The target is a Clostridium dUTPase: MNLKELFVLQKELDNHISKEHNLYNKNLLSKKILALQVELGELANETKCFKFWSNKKPSNKEIILEEYVDCLHFLLSIGLDKSFNDIEVINPKNESTYEMADYFLNLFVDINDFFVCSCKDQYITLFEDFLMLGNHLCFSEEDIKNAYIYRNKINHNRQINVY

The starting design is an 82-residue minibinder: GPIPGETPEERKKRKEEEFRERMKAFFKARIKLLKLLVKALEDANNSGNADDTPASRRWRAWLIYMYKLKIRFLEGRLKGLQ

The site is a helical surface of the target, where acidic residues such as Asp102, Asp121 and Glu128 lie among the nonpolar Leu105, Val109, Ile124 and Met132, beside a loop carrying Lys93, Asn94 and Tyr98. The binder meets it with two helices. All structures and binding changes here are computed from predicted interfaces, not measured.

Each mutant is compared with the parent, the best design so far, and every substitution is in the binder.

## Mutant 1

Arg11→Glu, Trp59→Arg and Tyr65→Lys together weaken predicted binding. Only Tyr65, on helix 2, has a steady contact in the parent, a hydrogen bond to the target's Asp102. The mutant cannot be placed reliably, so the cause is unclear.

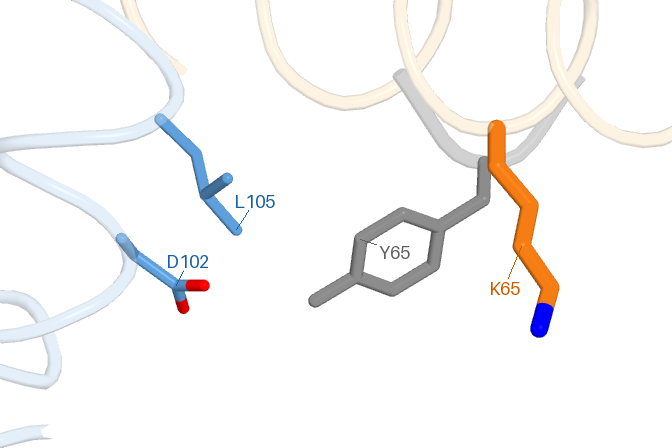
Tyr65→Lys near Asp102 and Leu105, with the old side chain gray, the new one orange and target residues blue. Dashes in these pictures mark polar contacts in a single prediction; the text counts only contacts that most of the models share.

## Mutant 2

With Phe19→Arg and Phe73→His, the modelled interaction gets weaker. Phe19, on helix 1, rests against the target's Ile124, while Phe73, on helix 2, nestles among its Tyr98, Asp102, Tyr103, Asn106 and Met132. The new binding position is uncertain, but polar replacements may suit these partly nonpolar surfaces poorly.

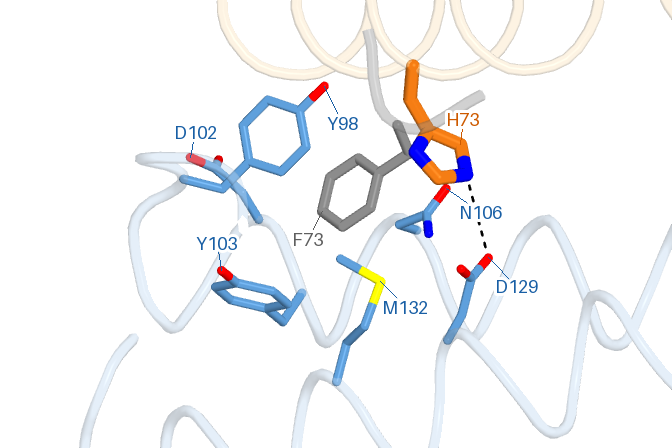
Phe73→His with the target's Tyr98, Tyr103, Asn106 and Met132.

## Mutant 3

Met23→Arg with Met66→Ile is predicted to bind far better. On helix 1, Met23 simply lies against the target's Asp121 and Ile124. Arginine keeps the Ile124 contact, forms salt bridges to Asp121 and Glu128, and hydrogen-bonds to Thr125 and the Asp121 backbone. On helix 2, Ile66 keeps the target's Val109 but loses Leu105.

A positive charge between acidic side chains probably explains the gain, though the substitutions are not separated. This becomes the parent.

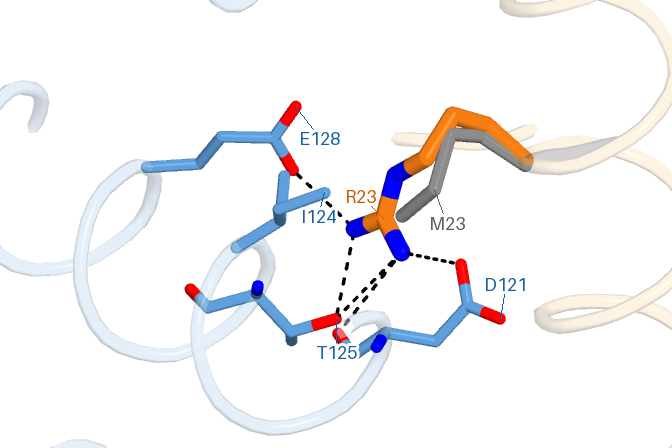
Arg23 in place of Met23, with the target's Asp121, Ile124, Thr125 and Glu128.

## Mutant 4

Predicted binding is much weaker after Arg23→Glu, Phe73→Asn and Arg77→Gln, and no dependable arrangement emerges. Glu23 would face like charges, Asn73 lacks the ring, and Gln77 on helix 2 cannot keep arginine's salt bridge to the target's Glu128. Any of these could contribute.

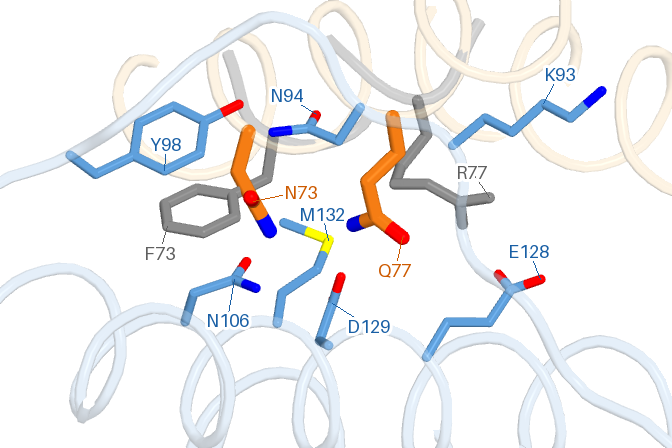
Arg77→Gln and Phe73→Asn laid onto the parent's pose, near the target's Asn94, Tyr98, Glu128 and Met132.

## Mutant 5

Leu69→Val and Phe73→Ser make the modelled interaction much weaker. The shorter Val69, on helix 2, still reaches the target's Asp102 but not Leu105. Ser73 trades the ring's broad packing for a hydrogen bond to the target's Asn106, which apparently cannot make up for the lost surface.

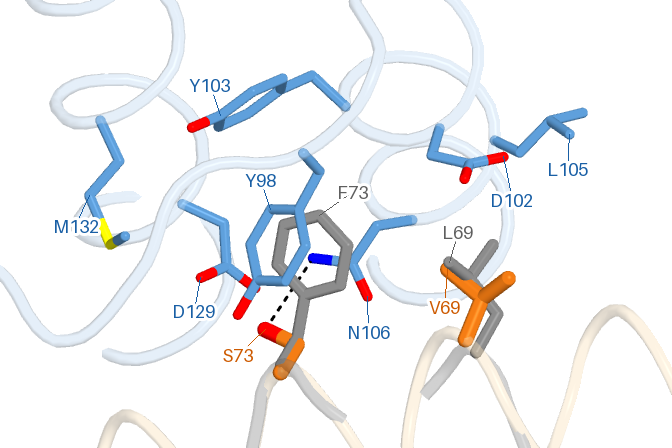
Phe73→Ser and Leu69→Val with the target's Tyr98, Asp102, Leu105 and Asn106.

## Mutant 6

The combination of Phe26→Val, Leu69→Met and Arg77→His is predicted to bind better. Val26, on helix 1, only grazes the target's Asp121, while Met69 extends its packing to Asn106. His77 gives up arginine's Glu128 salt bridge and its contacts with the target's Pro92, Lys93 and Met132, but stays against Asn94 and Glu128 and hydrogen-bonds to Asp129. These mixed changes single out no cause. All three substitutions carry forward.

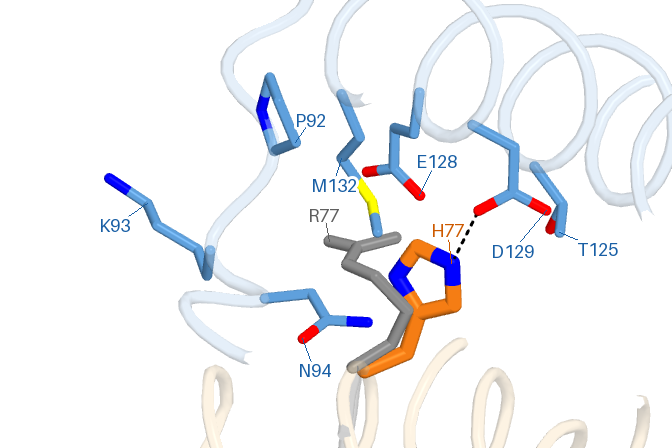
Arg77→His with the target's Lys93, Asn94, Glu128 and Asp129.

## Mutant 7

Arg23→Met with Met69→Leu greatly weakens predicted binding. Leu69 touches the same target residues as methionine. Met23, however, only leans on the target's Asp121, without arginine's Thr125 hydrogen bond or Glu128 salt bridge, making position 23 the likelier cause.

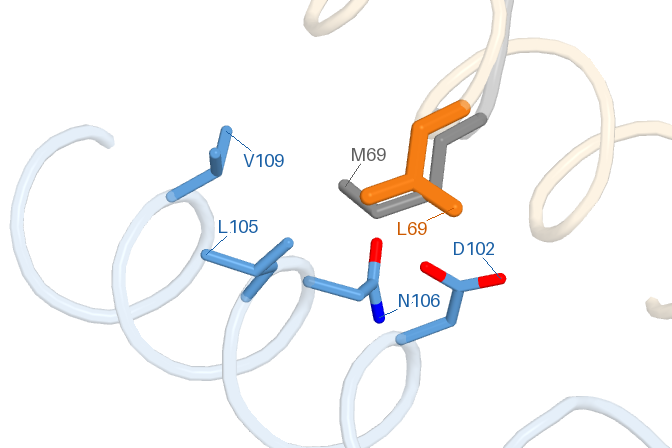
Met69→Leu with the target's Asp102, Leu105, Asn106 and Val109.

## Mutant 8

Phe19→Ile and Lys70→Leu are predicted to make binding far worse, and the mutant's placement is uncertain. Lys70, on helix 2, lies along the target's Val109, hydrogen-bonds to Asn106 and pairs with Asp110. Leucine can offer only packing, and Ile19 may also fit the target's Ile124 less well.

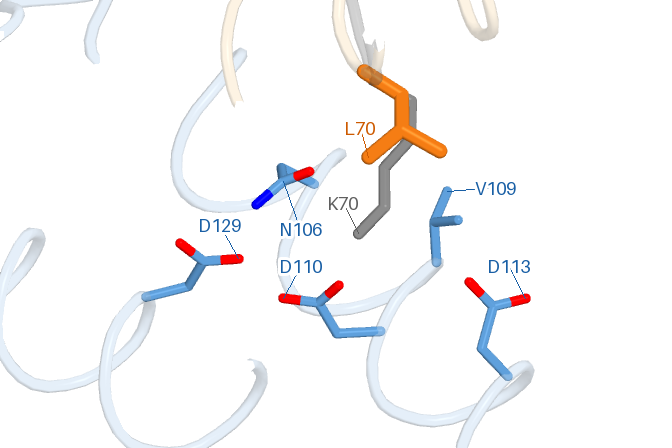
Lys70→Leu laid onto the parent's pose, by the target's Asn106, Val109 and Asp110.

## Mutant 9

The modelled interaction gets weaker with Val26→Ala and Gly80→Ser. Ala26 loses valine's faint contact with the target's Asp121. Ser80, late in helix 2, presses on the target's Lys93 and Asn94, which glycine only brushes. The binder's Phe73 and His77 both lose touch with Asn94, so the added bulk may disturb the fit against the loop.

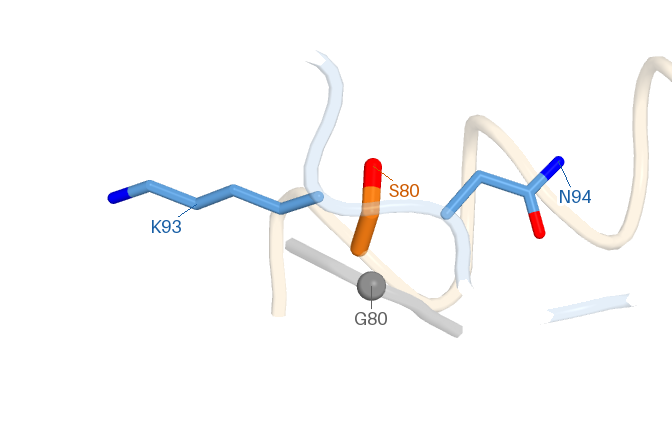
Gly80→Ser beside the target's Lys93 and Asn94.

## Mutant 10

With Phe73→Leu and Leu81→Tyr, the design is predicted to bind worse. Tyr81 keeps leucine's contact with the target's Lys93 and adds a hydrogen bond to Glu128. Leu73 still meets the target's Tyr98 and Asn106 but misses Asp102, Tyr103 and Met132, suggesting that being nonpolar is not enough here.

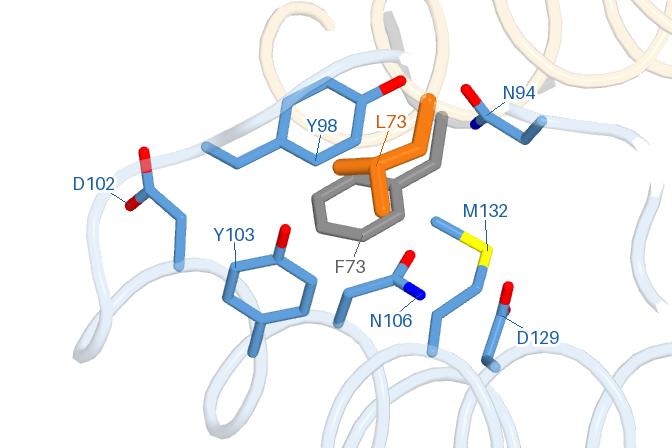
Phe73→Leu with the target's Tyr98, Asp102, Tyr103, Asn106 and Met132.

## Mutant 11

Phe27→Met and Phe73→Thr leave predicted binding much weaker, with no trustworthy model of the complex. Phe27, on helix 1, only skims the target's Thr125 and Glu128, so losing the well-packed ring at 73 is the more plausible cause.

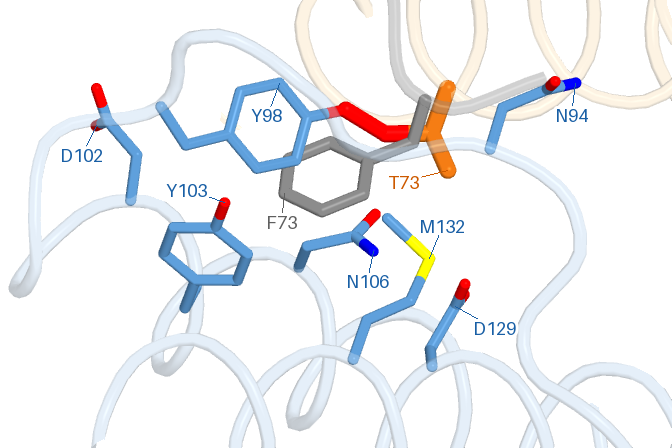
Phe73→Thr with the target's Tyr98, Tyr103, Asn106 and Met132.

## Mutant 12

After Arg30→Met, Tyr65→Ala and Gly80→Ala, the modelled interaction is far weaker. On helix 1, Arg30 pairs with the target's Asp113 and hydrogen-bonds to Gln122, whereas methionine just grazes Gln122. Ala65 loses the hydrogen bond to the target's Asp102, and Ala80 meets Lys93. As with Ser80, the binder's Phe73 and His77 lose their Asn94 contacts. The cost may be shared.

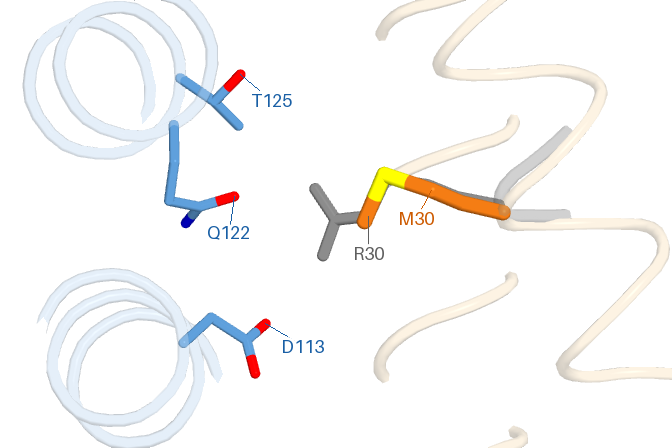
Arg30→Met with the target's Asp113, Gln122 and Thr125.

## Mutant 13

Lys70→Leu with Arg72→Lys is predicted to bind far worse, and no position on the target is convincing. Leu70 again removes the charge facing the target's Asp110. Arg72, on helix 2, forms a salt bridge with the target's Asp102, which lysine might not reproduce despite its matching charge.

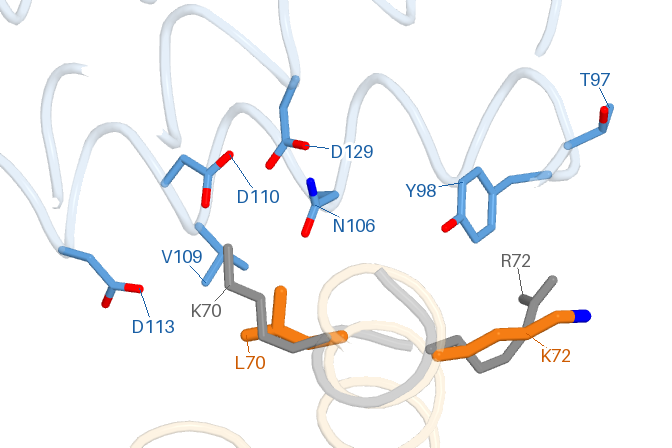
Lys70→Leu and Arg72→Lys laid onto the parent's pose, near the target's Tyr98, Asn106, Val109 and Asp110.

## Mutant 14

Predicted binding drops sharply with Arg30→Asn and Arg72→Lys. Short, neutral asparagine cannot form a salt bridge with the target's Asp113. Without a reliable structure, though, its effect cannot be told apart from that of Lys72.

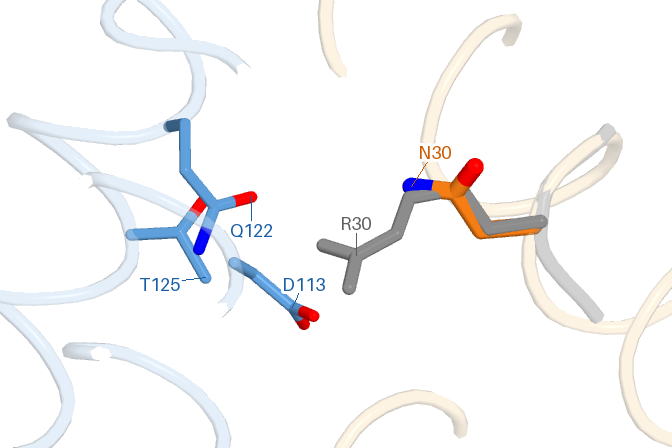
Arg30→Asn laid onto the parent's pose, with the target's Asp113, Gln122 and Thr125.

## Mutant 15

Arg22→Pro and Lys70→Ile make the modelled interaction much weaker and leave the placement unresolved. Both remove salt bridges, Arg22's to the target's Asp121 and Lys70's to Asp110. Proline may also distort helix 1.

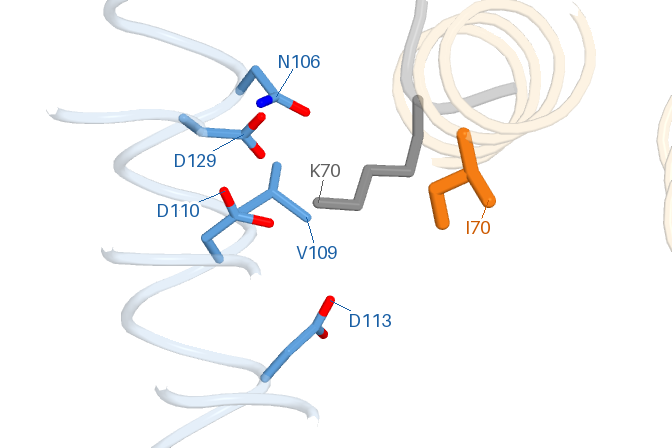
Lys70→Ile laid onto the parent's pose, by the target's Asn106, Val109 and Asp110.

## Mutant 16

Val26→Phe with Met69→Leu is predicted to bind better. Phe26 sits against the target's Asp121 again, and Leu69 covers Asp102 and Leu105 while releasing Asn106. The binder's Arg23 regains the target's Ile124 and Asp121 backbone, perhaps offsetting hydrogen bonds lost by its Arg30 and Tyr65.

This mutant is kept. It differs from mutant 3 only by Arg77→His, so histidine itself improves predicted binding in that background.

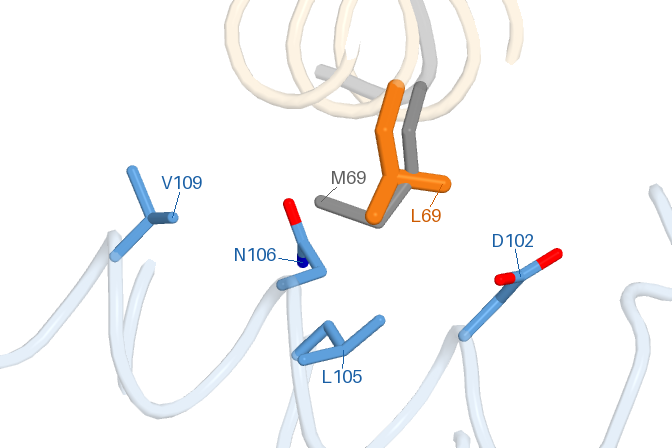
Met69→Leu with the target's Asp102, Leu105, Asn106 and Val109.

## What the predictions favor

Mutant 16 is the best overall, with a confidently modelled interface and far stronger predicted binding than the start. It carries Met23→Arg, Met66→Ile and Arg77→His: GPIPGETPEERKKRKEEEFRERRKAFFKARIKLLKLLVKALEDANNSGNADDTPASRRWRAWLIYIYKLKIRFLEGHLKGLQ

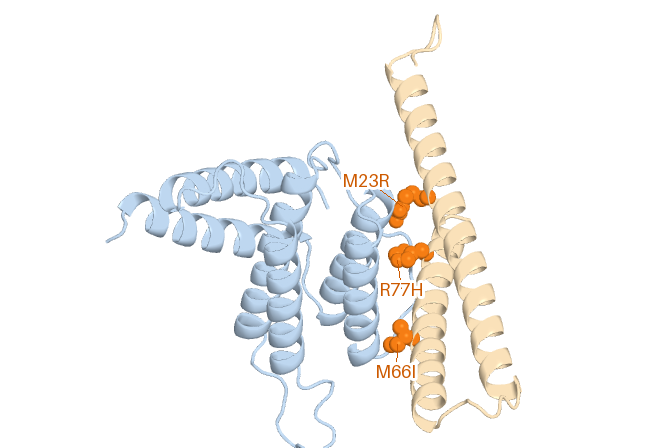
The final complex, target pale blue and binder pale orange, with side chains changed from the start as orange spheres.

The predictions favor long, positive side chains facing the target's acids: Arg23 between Asp121 and Glu128, Arg22 at Asp121, Arg30 at Asp113, Lys70 at Asp110 and Arg72 at Asp102. They also favor a broad aromatic ring at binder position 73, among the target's Tyr98, Tyr103 and Met132. Phe19, Phe26 and Leu69 add packing, and histidine suits position 77, between the target's Asn94 and Asp129.

Most of this rests on combined substitutions, so individual contributions are inferred. The patterns to avoid are removing or reversing those positive charges, shrinking Phe73, and possibly adding bulk at Gly80 beside the target's loop.